# Designing a minibinder for a DjlA N-terminal domain protein

The target is a co-chaperone DjlA N-terminal domain-containing protein from Rhodothermales.

Target sequence: MIERDFLLRQVHQLAQVLAAVIGRRGEGDHVEAEEALAEGLQSTLGVRLDRLRAMSRPEVTALVSEDGAVSAEKAVALADVLSEDAEAEGRVRARWLYEAALAVGGPVPFDVQARLDALPEG

Starting minibinder: SVEELLEGFSEEDRELLRRVRAKLLKLVRKPRIKARDIAAVRSDIIDETMGSPLQLDITYFLKKYLSSGKVDVESFEEAWRDFLRKLREHLQ

The two are predicted to dock like this:
């Protein structure tokens, strides 16, 4: 119960980060979109964007794990945010996180495979 | 009908989905829709999804629909019904 409340709050914060990034980009404010991404990740997860772009698959998977088990909701929420990173390395981590969510074998958010397939290659 | 597609959802989820639909309809009915209007509605809807198991599903729909470049009543109603149909299937 308490753990689920914390999880949903983090998922909500990540959704707000995503909204800020997309909103700034839609207004043509690309520098501000990058700043929103970096600040949002720092505020929500305590991780610098440049560090996140350099994390190994196990390291980034650990960010979305509870007691050694991947939270599919948190993985998808973070992947959605990183899918909007202008740098390819952020989108690599988004791919890994979508894959981790799908590998859980339980309930996942709607259309995660489609989100993974839609990621830019470069 | 939209109400038929809401069968099978909890009352709380139905209420949320109705409110989200109403906000998007209000947006798409505007004679002039600015990027600022879209951003404000996206943010408002995401704030409202706090604590909902549908939060990431709704957020994803907003991203897809509001980036489509065709933000009008007819396209919205088609996209919304398609979203509800697929979401209902996914949750079953």
């Amino acid at each position: 119960m308490i753990e689920r409340d914390f999880l949903l709050r983090q998922v909500h914060q990540l959704a707000q980060v995503l909204a800020a990034v997309i909103g700034r980009r839609g207004e043509g404010d690309h520098v501000e979109a990058e700043e929103a991404l970096a600040e949002g990740l720092q505020s929500t997860l305590g991780v610098r964007l440049d560090r996140l772009r350099a994390m190994s698959r196990p390291e980034v998977t650990a960010l979305v794990s509870e007691d050694g088990a991947v939270s599919a909701e948190k993985a998808v929420a973070l992947a959605d945010v990183l899918s909007e990173d202008a740098e390819a390395e952020g989108r690599v981590r988004a791919r890994w996180l979508y894959e981790a969510a799908l590998a859980v074998g339980g309930p996942v958010p709607f259309d995660v495979q489609a989100r993974l397939d839609a990621l830019p290659e470069g | 009908s939209v109400e038929e597609l809401l069968e099978g959802f909890s009352e709380e989820d139905r209420e949320l989905l109705r409110r989200v639909r109403a906000k998007l309809l209000k947006l798409v009915r505007k004679p002039r829709i600015k990027a600022r209007d879209i951003a404000a509605v996206r943010s408002d809807i995401i704030d409202e999804t706090m604590g909902s198991p549908l939060q990431l599903d709704i957020t994803y729909f907003l991203k897809k629909y509001l980036s489509s470049g065709k933000v009008d009543v007819e396209s919205f109603e088609e996209a919304w019904r398609d979203f509800l149909r697929k979401l209902r299937e996914h949750l079953q």

Every structure and binding effect described here is a computer prediction, not a measurement.

## Step 1: D57Y

The starting design is the first baseline. Its D57, in helix 4, packs against target F110 and hydrogen-bonds to that residue's backbone. What does D57Y do?

Prediction: Predicted affinity decreases sharply, and the binder has no reliable placement. Tyrosine probably cannot reproduce the short aspartate's backbone bond in the space available.

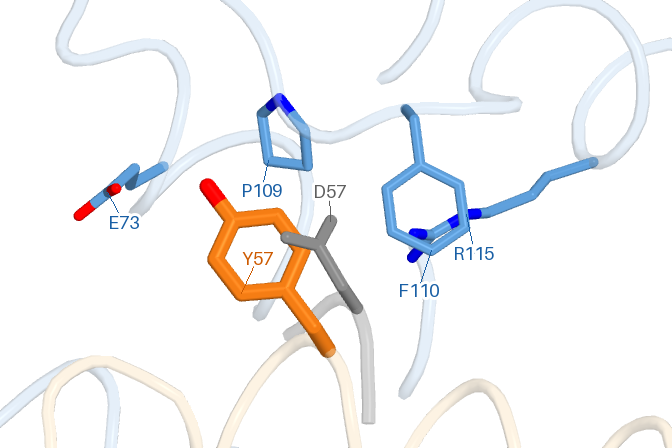
Binder mutation D57Y near target E73, P109, F110 and R115, with the old side chain gray, the new one orange and target residues blue. The close-ups each come from a single predicted structure, whose polar contacts are dashed; only those that persist from model to model count as bonds in the text.

## Step 2: H90L

Binder H90, in helix 5, lies against target loop residues V108, P109 and F110 and hydrogen-bonds to the V108 backbone. How does H90L fare?

Prediction: It underperforms badly in silico. L90 reaches only F110, and new contacts elsewhere do not compensate. Histidine likely suits this loop because its ring can both pack and hydrogen-bond.

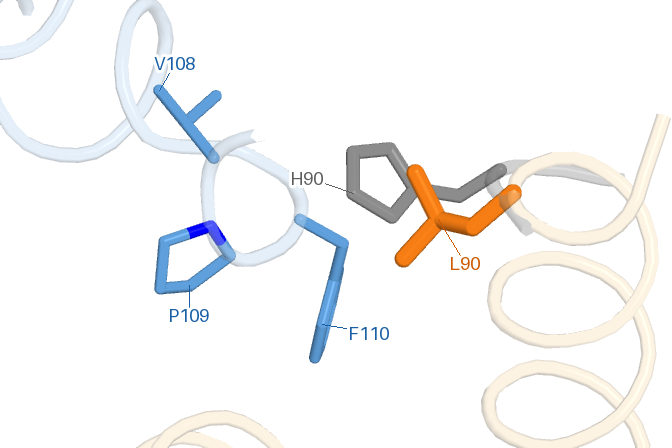
H90L beside target V108, P109 and F110.

## Step 3: R42Y and Q55N

Binder R42, in helix 3, rests on target A19 and I22. Q55, in helix 4, contacts target V11 and hydrogen-bonds to H12. What follows from R42Y with Q55N?

Prediction: The pair is predicted to diminish binding greatly. Y42 keeps arginine's partners, but N55 loses H12 and only grazes V11 and A15, while binder H90 loses some loop packing. Asparagine may be too short, though either mutation could be responsible.

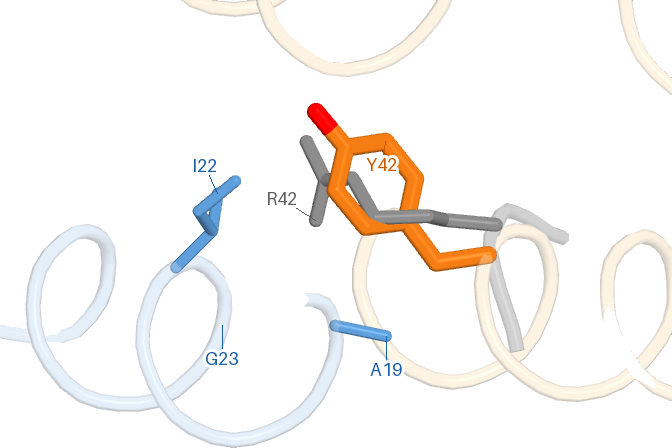
R42Y beside target A19, I22 and G23.

## Step 4: A39S and M50E

Binder A39, in helix 3, just brushes target G23 and E27, while loop residue M50 packs against target R9 and H12. What is the effect of A39S with M50E?

Prediction: Predicted affinity increases, and this becomes the baseline. S39 hydrogen-bonds to E27, E50 retains H12 but not R9, and binder Q55 gains packing on target A15. A small hydroxyl plausibly suits the acidic E27, but the credit cannot be divided between the mutations.

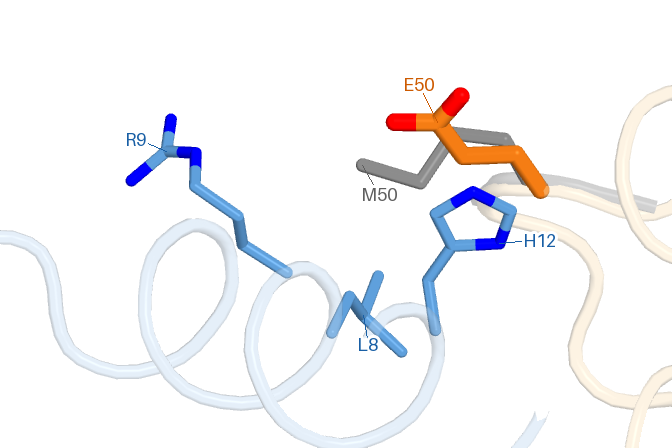
M50E near target L8, R9 and H12.

## Step 5: T49A

Binder T49, in helix 3, has no persistent contact with the target. How does T49A compare with the baseline?

Prediction: It is predicted to be harmful. A49 makes no lasting contact either. Binder S43 and D47 gain hydrogen bonds, but S39 loses target E27 and Q55 loses target A15. The effect seems indirect, perhaps a shift in how the helix sits.

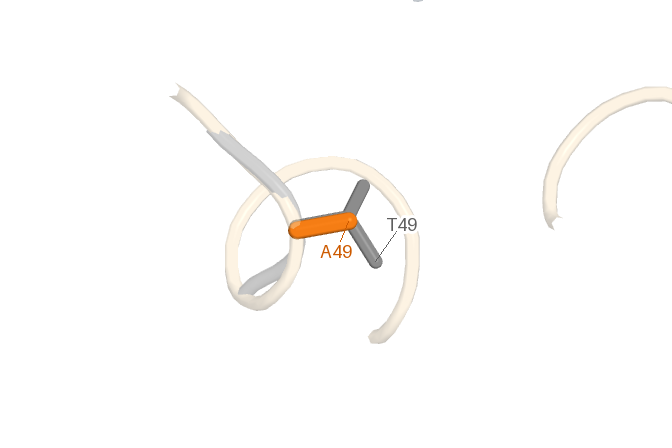
T49A, with no target residue close enough to draw.

## Step 6: R36K and K63Y

Binder R36 skims target E27. K63, in helix 4, packs on target I22, hydrogen-bonds to S83 and forms a salt bridge with E84. What happens with R36K and K63Y?

Prediction: The combination is predicted to be strongly deleterious, leaving no dependable model of the complex. R36K preserves charge, whereas K63Y removes the positive partner of E84, making it the likelier, though unproven, cause.

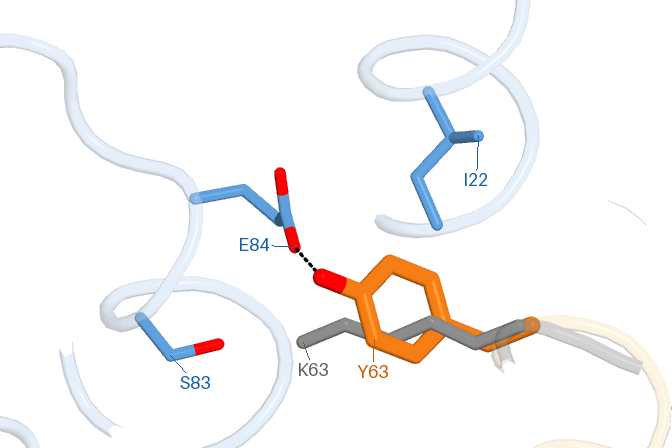
K63Y near target I22, S83 and E84.

## Step 7: L16V and Q55K

Binder L16, in helix 2, has no regular target partner. Q55 hydrogen-bonds to target H12 and packs against H12 and A15. How do L16V and Q55K perform?

Prediction: Predicted affinity decreases steeply. K55 keeps the H12 interactions but loses A15, and V16 still has no partner. These modest changes do not explain the drop. Charge near a nonpolar patch could contribute, as could valine's weaker helix preference.

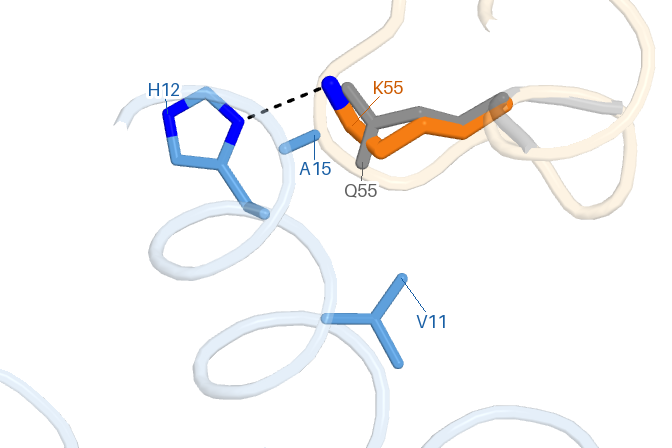
Q55K beside target V11, H12 and A15.

## Step 8: R36D and L87A

Binder R36 is in slight contact with target E27, and L87, in helix 5, packs against target F110. What comes of R36D with L87A?

Prediction: This variant falls far short of the baseline in silico. D36 puts negative charge near E27, and binder A35 and S39 lose their contacts with that glutamate. A87 still touches F110, and new salt bridges elsewhere bring no rescue. Repulsion and a smaller packing surface may both matter.

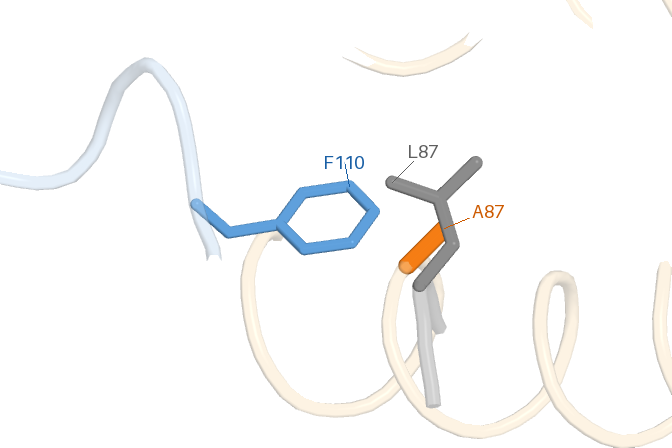
L87A beside target F110.

## Step 9: S39K and T59F

Binder S39 hydrogen-bonds to target E27, while T59, in helix 4, lightly touches target A15 and L18. What do S39K and T59F do?

Prediction: They are predicted to diminish binding severely, and the binder's position becomes uncertain. Lysine could in principle pair with E27, but both replacements add bulk, and either might crowd the target helix.

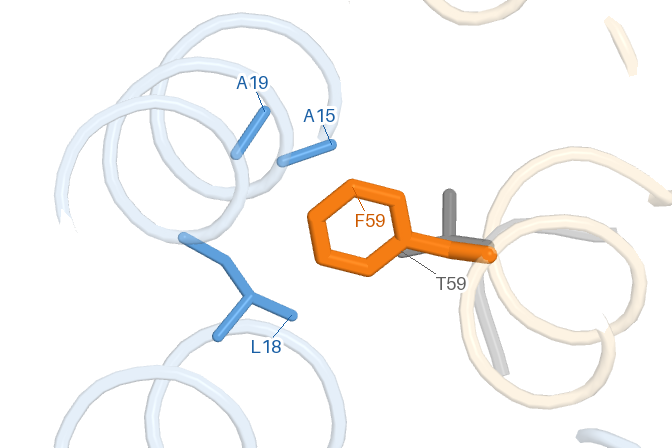
T59F, with the variant laid onto the earlier design's pose, near target A15, L18 and A19.

## Step 10: I46V

Binder I46, in helix 3, packs against target A15 and Q16. How does I46V fare?

Prediction: It outperforms the baseline in silico and is carried forward. V46 has the same partners, so the contacts offer no explanation. One fewer carbon may let the helices fit together more comfortably.

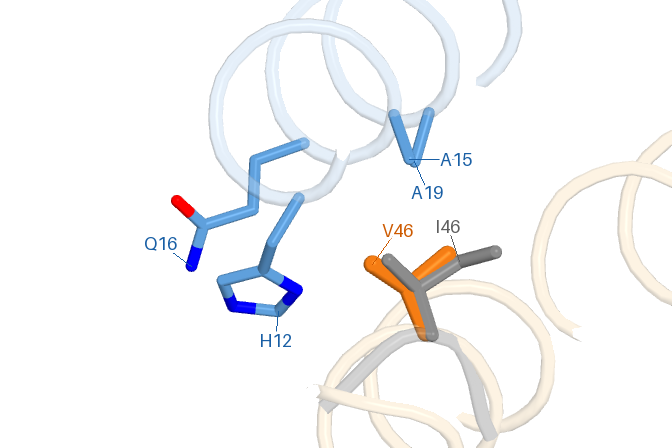
I46V near target H12, A15, Q16 and A19.

## Step 11: E50D and L56Y

Binder E50 rests against target H12. L56, in helix 4, sits among target V11, E73, V76, A77 and P109, with a backbone hydrogen bond to R115. What is expected of E50D with L56Y?

Prediction: A large decrease in predicted affinity follows, with no trustworthy binding arrangement. Tyrosine may be too big for this mostly nonpolar pocket, although the shorter D50 could also contribute.

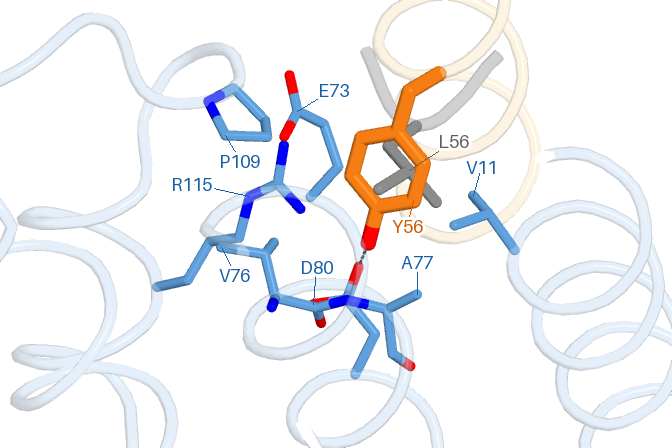
L56Y among target V11, E73, V76, A77, D80, P109 and R115.

## Step 12: S43N and K86E

Binder S43, in helix 3, makes no consistent target contact, and K86, in helix 5, packs on target F110. What is the effect of S43N with K86E?

Prediction: The pair is predicted to be neutral, so the baseline stays. N43 grazes target A19, and E86 retains F110 despite lying near the similarly charged target D111. Packing may matter more than charge here, unless the two mutations offset each other.

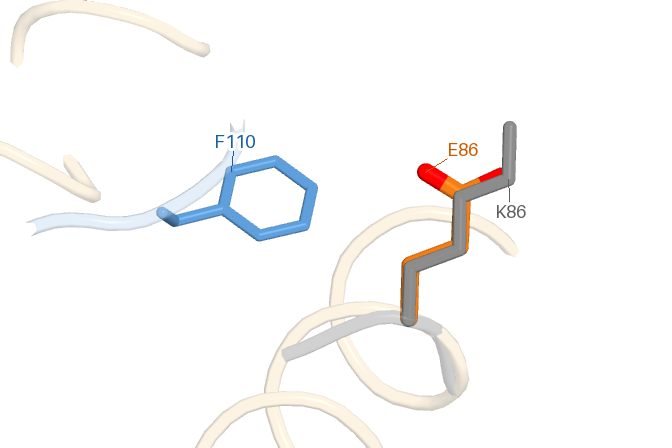
K86E beside target F110.

## Step 13: L87F

Binder L87 lies against the ring of target F110. What does L87F do?

Prediction: It is predicted to be very harmful. F87 reaches target V108 as well as F110, and binder D57 gains contacts, but binder Y60 loses F110 and H90 loses P109. The larger ring seems to disturb its neighbours' hold on the loop.

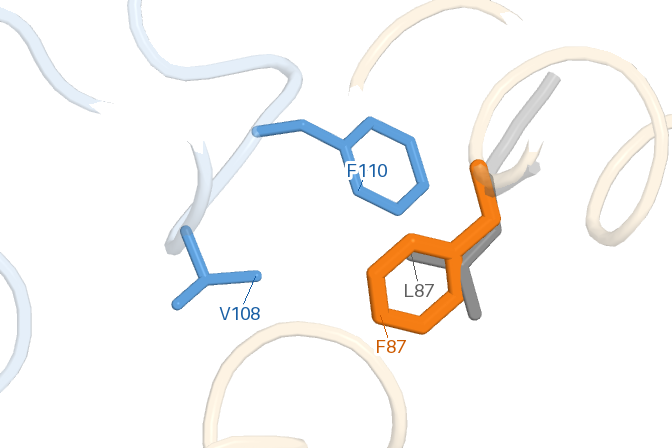
L87F beside target V108 and F110.

## Step 14: L56I and L87H

Binder L56 occupies the pocket lined by target V11, E73, V76, A77 and P109, and L87 contacts target F110. How do L56I and L87H compare with the baseline?

Prediction: They underperform by a wide margin in silico. I56 loses V76, A77 and the backbone bond to target R115. H87 keeps F110, but binder Y60 loses F110 and D111, and H90 loses P109. Leucine's shape may matter at both sites, though this pair cannot separate them.

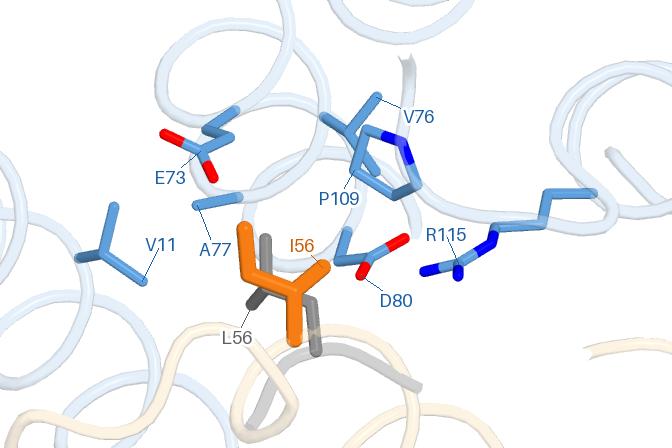
L56I among target V11, E73, V76, A77, D80, P109 and R115.

## Step 15: R36Q and K63A

Binder R36 sits just within reach of target E27, while K63 engages target I22, S83 and E84. What follows from R36Q with K63A?

Prediction: Predicted affinity decreases dramatically, and no convincing bound arrangement emerges. Both mutations remove positive charge facing acidic residues. Losing the K63 salt bridge would explain this result and step 6, but R36 changes in both.

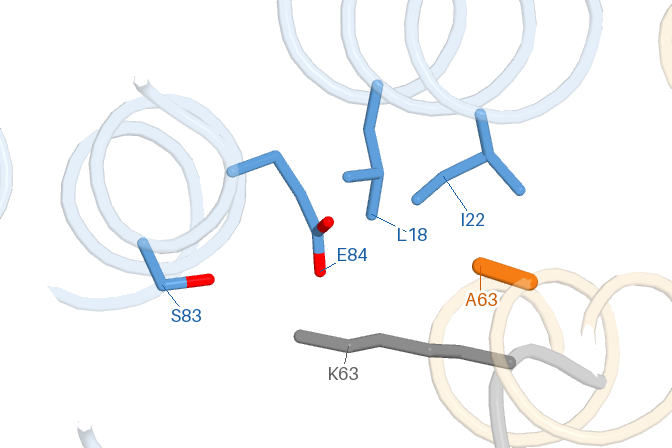
K63A near target L18, I22, S83 and E84.

## Step 16: T49A and Q55L

Binder T49 still lacks a stable target contact. Q55 hydrogen-bonds to target H12 and packs on A15. What happens with T49A and Q55L?

Prediction: Together they are predicted to boost binding, and both are kept. L55 gives up the hydrogen bond but packs across V11, H12 and A15, while binder V46 gains a backbone hydrogen bond with H12. A49 remains without a partner. T49A alone is predicted to be harmful on an earlier baseline, which points to leucine's nonpolar fit, although Q55L is never tested alone.

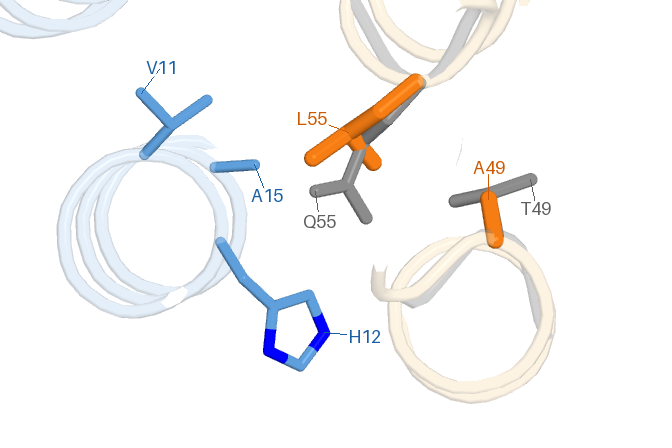
Q55L and T49A, with target V11, H12 and A15.

## The resulting design

The best design overall comes from step 16 and carries A39S, I46V, T49A, M50E and Q55L. It far outperforms the starting design in silico, with a confidently modelled interface.

Final minibinder: SVEELLEGFSEEDRELLRRVRAKLLKLVRKPRIKARDISAVRSDIVDEAEGSPLLLDITYFLKKYLSSGKVDVESFEEAWRDFLRKLREHLQ

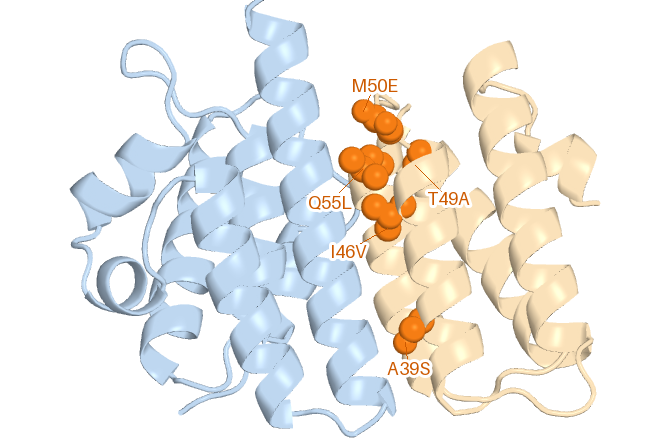
The whole final complex, with the target pale blue, the binder pale orange and side chains that differ from the start as orange spheres.

## What the target wants

Around the target's V108–D111 loop, the predictions favor keeping binder D57 and H90, which bond to its backbone, and a medium-sized L87 against F110. Binder Y60, F83 and K86 complete the packing around F110. Nearby, they favor L56 in the pocket formed by target V11, E73, V76, A77 and P109.

Along the target helix running through V11, H12, A15 and Q16, the predictions favor nonpolar binder V46 and L55, with D47 bonding to Q16 and E50 against H12. Further along, binder R42 covers target A19 and I22, a small polar S39 bonds to E27, and a long, positive K63 pairs with E84. Support for the choices at 39, 50, 55, 56 and 63 comes from paired mutations, and D47, Y60 and F83 are never varied.

The predictions argue against aromatic replacements at binder 56, 57, 59, 63 and 87, against negative charge beside target E27, and against giving up the backbone bonds to the loop. They favor a close fit over added bulk, even when the larger side chain reaches a new partner.